# Changing an antibody Fv against human NKG2-D

The target is the C-type lectin domain of human NKG2-D type II integral membrane protein: PCPKNWICYKNNCYQFFDESKNWYESQASCMSQNASLLKVYSKEDQDLLKLVKSYHWMGLVHIPTNGSWQWEDGSILSPNLLTIIEMQKGDCALYASSFKGYIENCSTPNTYICMQ

The starting Fv, numbered sequentially along each chain, is: VH: EVQLVESGGGLVQPGGSLRLSCAASGFLLYLMSMNWVRQAPGKGLEWVGEILFVGYGSTTHYAESVKGRFTISRDDSKNSLYLQMNSLKTEDTAVYYCARSIYHFDDGGLYRVGMDPWGQGTTVTVSS VL: DIVMTQTPLSLSVTPGQPASISCKSSQSLLNSNGKNYLNWVLQKPGQSPQRLIYEASKRASGVPDRFSGSGSGTDFTLKISRVEAEDVGVYYCMQVYDLPTFGQGTKLEIK

Predicted complex (target, then binder):
Amino acid sequence: PCPKNWICYKNNCYQFFDESKNWYESQASCMSQNASLLKVYSKEDQDLLKLVKSYHWMGLVHIPTNGSWQWEDGSILSPNLLTIIEMQKGDCALYASSFKGYIENCSTPNTYICMQ
Amino acid sequence: EVQLVESGGGLVQPGGSLRLSCAASGFLLYLMSMNWVRQAPGKGLEWVGEILFVGYGSTTHYAESVKGRFTISRDDSKNSLYLQMNSLKTEDTAVYYCARSIYHFDDGGLYRVGMDPWGQGTTVTVSS
Amino acid sequence: DIVMTQTPLSLSVTPGQPASISCKSSQSLLNSNGKNYLNWVLQKPGQSPQRLIYEASKRASGVPDRFSGSGSGTDFTLKISRVEAEDVGVYYCMQVYDLPTFGQGTKLEIK
Repeated sequence: PCPKNWICYKNNCYQFFDESKNWYESQASCMSQNASLLKVYSKEDQDLLKLVKSYHWMGLVHIPTNGSWQWEDGSILSPNLLTIIEMQKGDCALYASSFKGYIENCSTPNTYICMQ
Repeated sequence: EVQLVESGGGLVQPGGSLRLSCAASGFLLYLMSMNWVRQAPGKGLEWVGEILFVGYGSTTHYAESVKGRFTISRDDSKNSLYLQMNSLKTEDTAVYYCARSIYHFDDGGLYRVGMDPWGQGTTVTVSS
Repeated sequence: DIVMTQTPLSLSVTPGQPASISCKSSQSLLNSNGKNYLNWVLQKPGQSPQRLIYEASKRASGVPDRFSGSGSGTDFTLKISRVEAEDVGVYYCMQVYDLPTFGQGTKLEIK
């Protein structure tokens, strides 16, 4: 079962936080809730994410030494799962509607999504 | 599963050098502050040093007992933490653990809430 | 460095009875954010340390509710309401207010 006031959907728990924080602060905020930043792993199981109307930090980071995009748990971003849009330089990514990832500087404040 | 596995321990003579490794799985190590903690035979736990996560500039700090002799580093491509130990003394004999710092966030900012997980440890013996 | 002092250093307890361990710090661990930067760590025989309590009183995930922490400032207590055989080991208090330091440890044994 999900924490009180979290969204339960297809065996996952989600919470949207409307206070703007940089990526590292957002990560720590999720960890204090025994959660992590959003991981996108399946368009089918996470189709609620099509309803997202804004930009939110997710748990996707760029590993500068090898150029790969990875989730907080170390898993590599699956091919064709997200459309990655580089309008800014950065090593972190924002989630946006229709399974888009926007590259952004990790120090920029943004709202964020935690997931369990 | 989140795990830390230390390696590189062994027998070394006083004045010698040794490098310990700590491999992380289940999380990206450079995004977390990491610690080395040691335990001499029959003794309690002693913090050795840390490397802060990339958001704090990967700054290192050391206990006075090892400052100038030990160096902590990280290889992000291998998801691994290292402890380079130089000018070893018999009192450096211990089991060495790596441990991940946990931070929480509230309206006062980021703050430490301890260490989890800890690795299994690797034994260093400094002896003639 | 903040000095952490534990009492007692050794404790023998009959199974099912309570246990209490005290920890004192040489300076206050209470920050302006209202939090006490005090942890309790358990090292079971032959095992690596594991986190039990953080922020003086909050149980880490998976820690049974028979463990409780209390105290503020410089004086802290860990209590086990009913000691079980699996609770044997060495208990350390650790501060994370500044660069971490540990108490001397309290060895808990079953008699």

All structures and binding effects described here are computed predictions, not laboratory measurements.

Step 1. The change is VH F105R, in CDR-H3. Phe105 rests against target Lys21 and against Glu25 and Ala28 on the target's helix. Predicted affinity decreases sharply, and the change is dropped. No reliable bound structure emerges, so the reason is an inference: arginine could pair with Glu25, but it sacrifices a flat hydrophobic ring and brings positive charge near Lys21.

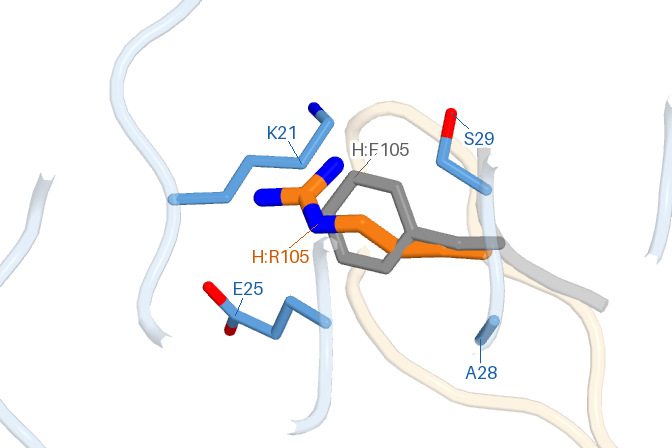
VH F105R, with the old side chain in gray, the new one in orange, and target Lys21, Glu25, Ala28 and Ser29 in blue. In every panel, a dashed line is a polar contact in that particular model; the description keeps to bonds found in a majority of the models.

Step 2. Next door, VH H104D replaces a histidine that lies against target Ser32. This design is predicted to bind far more weakly, so His104 stays. The Fv cannot be placed with confidence. A short carboxylate probably pays heavily to shed its water against this uncharged stretch of helix.

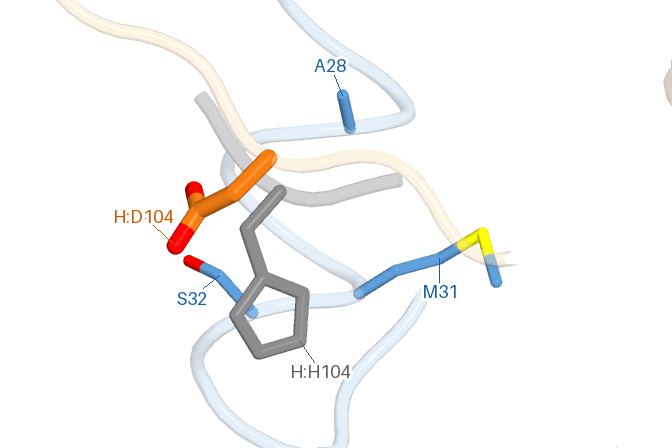
VH H104D beside target Ala28, Met31 and Ser32.

Step 3. In CDR-H1, VH L31F enlarges a leucine that touches target Trp23 and Val61. Predicted affinity is essentially unchanged, and leucine is retained. The ring keeps both contacts and adds target Tyr24, while VH Asp76 reaches target Ile63. However, VH Tyr30 loses its hydrogen bond to the target His62 backbone, VH Met32 leaves target Met31, and VH Asp107 nears the similarly charged target Glu19. Gains and losses plausibly cancel.

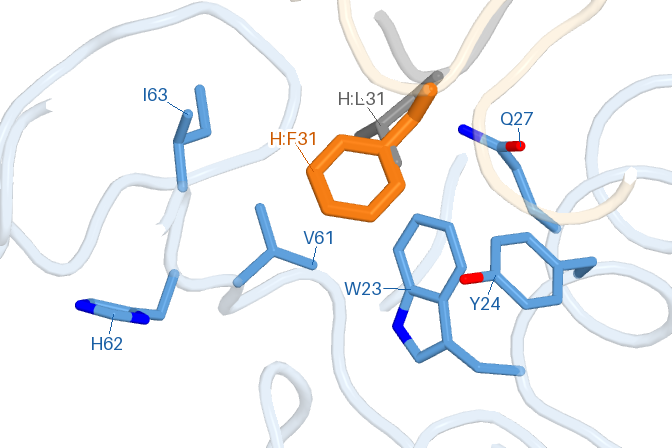
VH L31F among target Trp23, Tyr24, Val61 and their neighbors.

Step 4. VH L28K alters a CDR-H1 leucine that nestles among target Ile63, Gln70, Glu72 and Gly74 and shares a backbone hydrogen bond with Glu72. The change is expected to hurt badly and is discarded. The modelled complex is too uncertain to show new contacts. Despite the nearby glutamate, this site seems to call for compact hydrophobic packing more than an opposite charge.

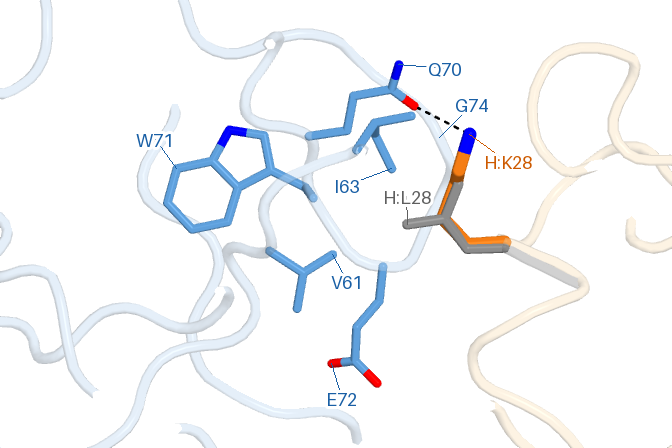
VH L28K with target Ile63, Gln70, Glu72 and Gly74.

Step 5. Also in CDR-H1, VH M32K replaces a methionine that leans on target Met31. Predicted affinity decreases steeply, leaving the starting Fv as the best design so far. No dependable arrangement is found. Lysine is long and flexible like methionine, but its charged tip is probably a poor partner for a nonpolar side chain.

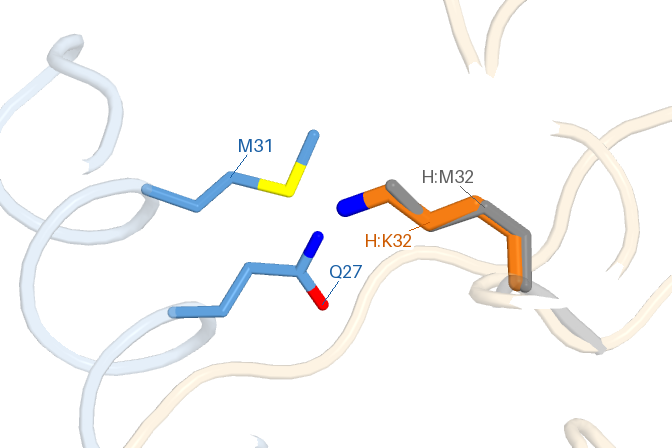
VH M32K near target Gln27 and Met31.

Step 6. VH F105Y adds a hydroxyl to the ring that covers target Lys21, Glu25 and Ala28. Predicted binding stays about level, so Phe105 remains. Tyrosine preserves those contacts and adds target Ser29, and VH His104 reaches target Met31. Meanwhile VH Leu28 loses its packing against target Glu72, and VH Asp107 approaches target Glu19. Together with step 1, this suggests that the ring matters and the hydroxyl offers little.

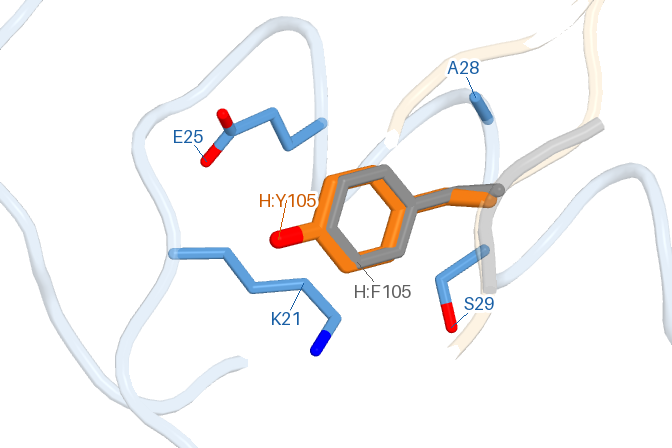
VH F105Y against target Lys21, Glu25, Ala28 and Ser29.

Step 7. In CDR-H2, VH G55Y puts a side chain where glycine only grazes target Tyr24. Predicted affinity increases, and this becomes the best design so far. Tyr55 now lies against Tyr24, near the start of the target's helix. The likely benefit is that a broad ring covers aromatic surface that glycine leaves exposed.

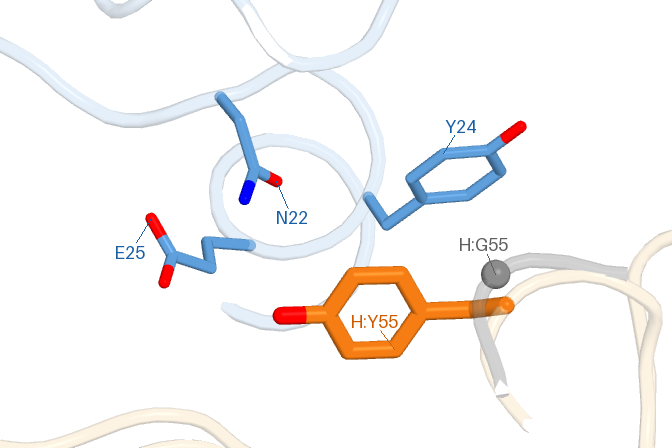
VH G55Y beside target Asn22, Tyr24 and Glu25.

Step 8. VH G26H replaces another glycine, this one in CDR-H1 and in faint contact with target loop residues Glu72 and Asp73. The design is predicted to bind slightly more tightly, so His26 is carried forward with Tyr55. Histidine also only brushes those residues, and the contacts do not explain the small gain.

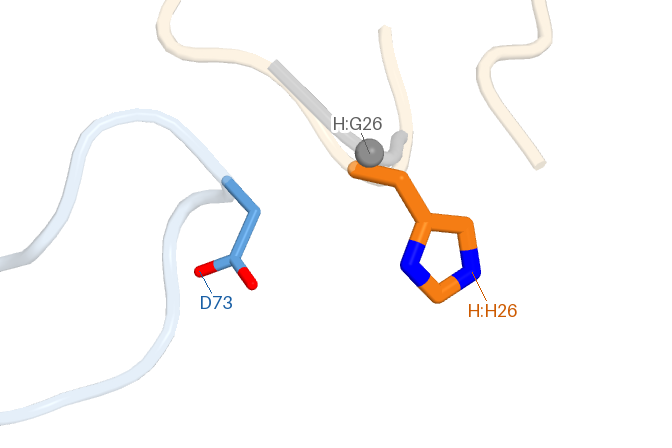
VH G26H near target Asp73.

Step 9. Two changes arrive together, VH M32W and VH H104Y. Beforehand, Met32 touches target Met31 and His104 touches target Ser32. The pair is expected to help, and both join the best design so far. Trp32 spans target Gln27 and Met31, while Tyr104 covers target Met31 and Ser32. VH Tyr30 loses its hydrogen bond to target His62, and VH Leu31 parts from target Val61. Wider coverage of the helix plausibly outweighs these losses, though this step cannot divide the credit.

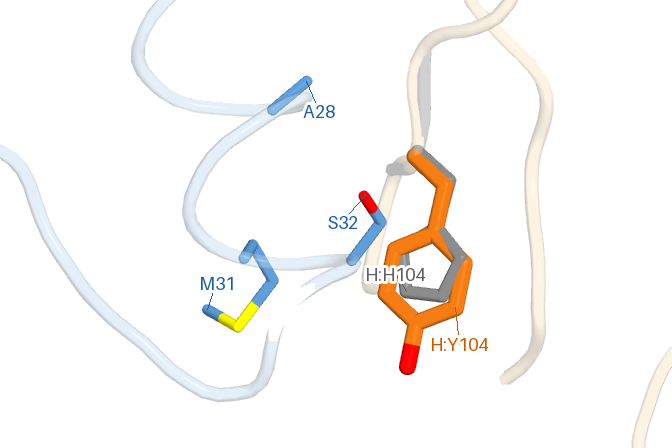
VH H104Y with target Ala28, Met31 and Ser32.

Step 10. VH Y104F removes the hydroxyl from the ring lying on target Met31 and Ser32. Predicted affinity hardly moves, and Tyr104 stays. Phenylalanine holds the same contacts, and VH Leu28 regains target Gln70. The hydroxyl therefore appears dispensable.

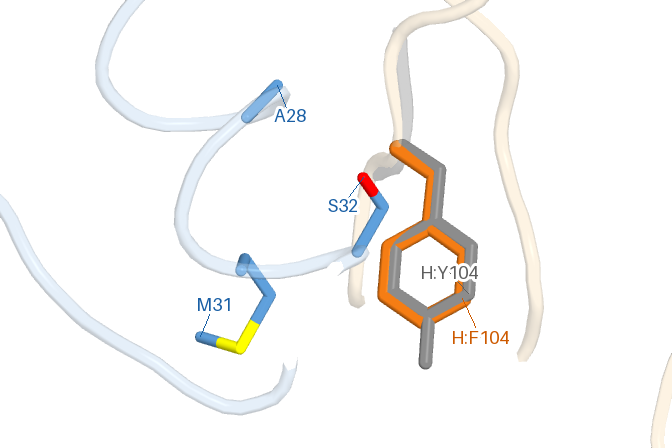
VH Y104F beside target Ala28, Met31 and Ser32.

Step 11. VH Y30K in CDR-H1 is combined with VH Y103T in CDR-H3. Tyr30 sits against target Ile63 and Pro64, whereas Tyr103 merely skims target Ala28 and Met31. The result is predicted to bind much more weakly, and neither change is kept. There is no trustworthy complex to inspect. Placing lysine on a hydrophobic patch is a plausible cause, but Tyr103 might support the shape of its loop, and the two effects cannot be separated.

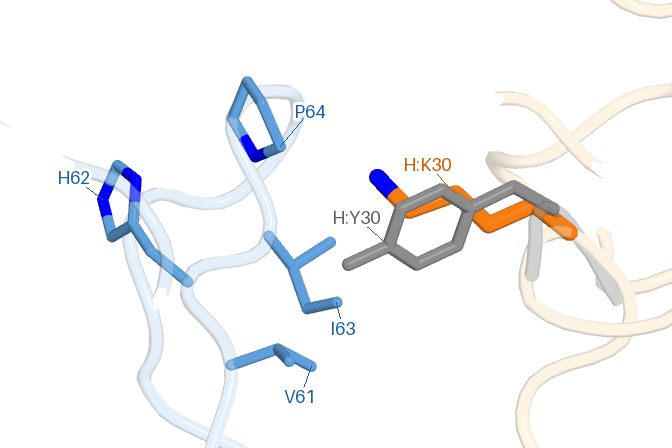
VH Y30K near target Val61, His62, Ile63 and Pro64.

Step 12. VH H26G restores glycine where histidine lightly touches target Glu72 and Asp73. Predicted binding is about the same, so the best design so far keeps His26. Glycine makes equally faint contact. The small gain in step 8 may therefore be marginal or depend on the surrounding sequence.

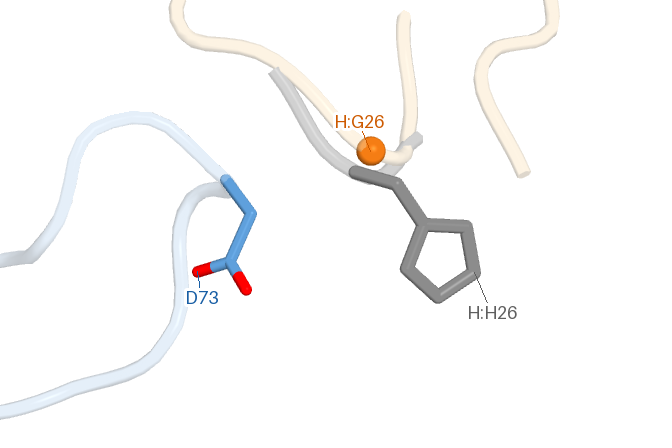
VH H26G next to target Asp73.

Step 13. VH Y104L swaps the ring on target Met31 and Ser32 for a branched aliphatic side chain. The change is expected to be neutral and is not adopted. Leucine touches both residues, VH Leu28 picks up target Gln70, and VH Phe105 gains a backbone hydrogen bond to target Ser32. Hydrophobic bulk seems sufficient here, even without aromaticity.

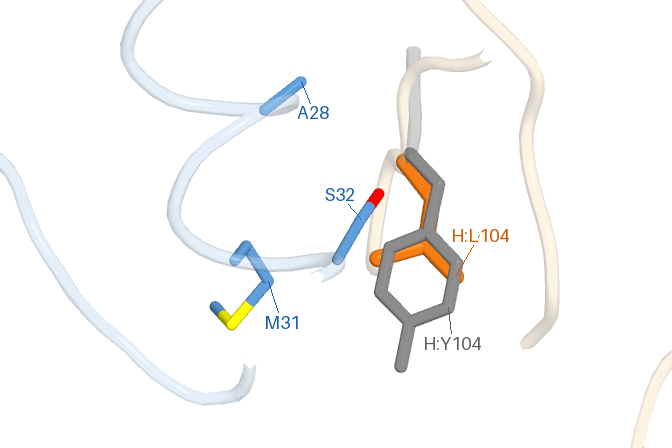
VH Y104L against target Ala28, Met31 and Ser32.

Step 14. VH Y104H puts the original histidine back in place of the tyrosine on target Met31 and Ser32, with VH Trp32 still present. Predicted affinity decreases slightly, so tyrosine is retained. Histidine keeps both contacts, but VH framework residue Ser77 loses a backbone hydrogen bond to target Thr65, and VH Phe105 slips off target Ser29. The more polar ring may fit a little less well. This points to a modest role for Tyr104 in step 9 and suggests, indirectly, that Trp32 also contributes.

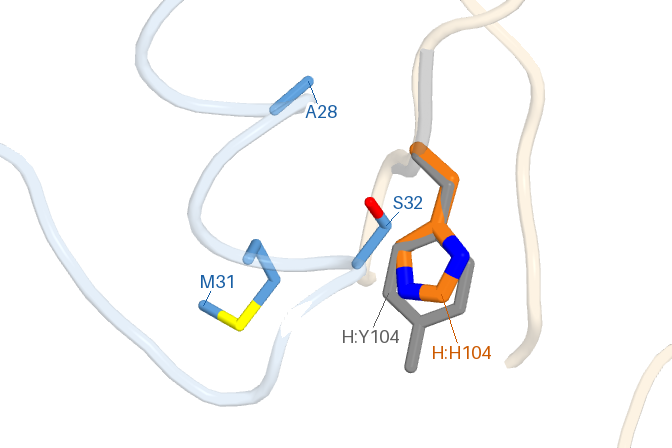
VH Y104H with target Ala28, Met31 and Ser32.

Step 15. At the base of CDR-H3, VH R100F replaces an arginine that scarcely reaches target Met31. A large decrease in affinity is predicted, and Arg100 stays. The placement of the Fv becomes uncertain. So faint a contact cannot explain the loss, and arginine may instead help hold CDR-H3 in shape.

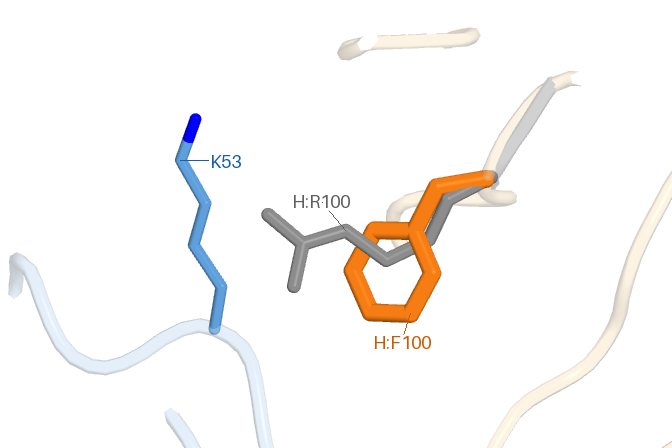
VH R100F, with the earlier binder superimposed on the new pose and target Lys53 drawn.

Step 16. VH Y55S trades the ring against target Tyr24 for a small polar side chain. The change is expected to hurt greatly, so Tyr55 is kept. Serine still touches Tyr24. Elsewhere, VH Phe27 and Tyr30 gain hydrogen bonds to the backbones of target Asp73 and His62, respectively, and VH Leu28 meets target Gln70, so added contacts alone are a poor guide. Lost ring packing is the likely cause, consistent with step 7, although the contacts do not explain why this loss exceeds that gain.

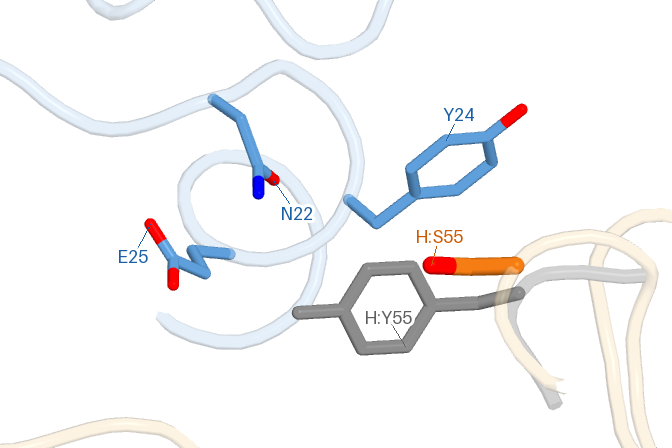
VH Y55S beside target Asn22, Tyr24 and Glu25.

The best design overall carries VH G26H, M32W, G55Y and H104Y, with VL unchanged. It is predicted to bind far more tightly than the starting Fv, with moderate confidence in the modelled interface.

Its sequence is: VH: EVQLVESGGGLVQPGGSLRLSCAASHFLLYLWSMNWVRQAPGKGLEWVGEILFVYYGSTTHYAESVKGRFTISRDDSKNSLYLQMNSLKTEDTAVYYCARSIYYFDDGGLYRVGMDPWGQGTTVTVSS VL: DIVMTQTPLSLSVTPGQPASISCKSSQSLLNSNGKNYLNWVLQKPGQSPQRLIYEASKRASGVPDRFSGSGSGTDFTLKISRVEAEDVGVYYCMQVYDLPTFGQGTKLEIK

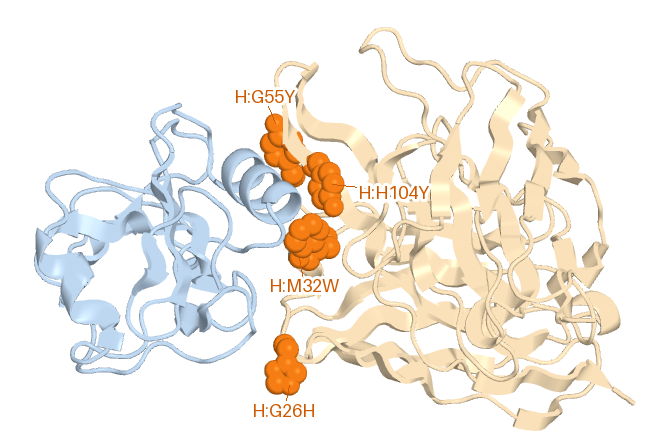
The whole final complex, with the target in pale blue, the binder in pale orange, and side chains that differ from the start as orange spheres.

The predictions favor a binder that covers the target's helix with large, uncharged side chains, here all supplied by VH. An aromatic residue at VH 55 joins VH Val54 on target Tyr24. VH Trp32, Ile102 and Tyr104 gather around target Met31, with phenylalanine or leucine serving about equally at 104. At VH 105, phenylalanine or tyrosine suits the surface formed by target Lys21, Glu25, Ala28 and Ser29.

Beside these, the predictions favor keeping the hydrophobic residues of CDR-H1: VH Leu28 on target Ile63, Glu72 and Gly74, VH Tyr30 on target Ile63 and Pro64, and leucine or phenylalanine at VH 31 on target Trp23. Backbone hydrogen bonds link VH Leu28 to target Glu72 and VH Ser77 to target Thr65, while VH 26 matters little.

The changes to avoid, all expected to hurt badly, are lysine at VH 28 or 32, aspartate at VH 104, arginine at VH 105, serine at VH 55, phenylalanine at VH 100, and VH Y30K paired with Y103T. Even beside the target's glutamates, the predictions favor hydrophobic packing over a new positive charge.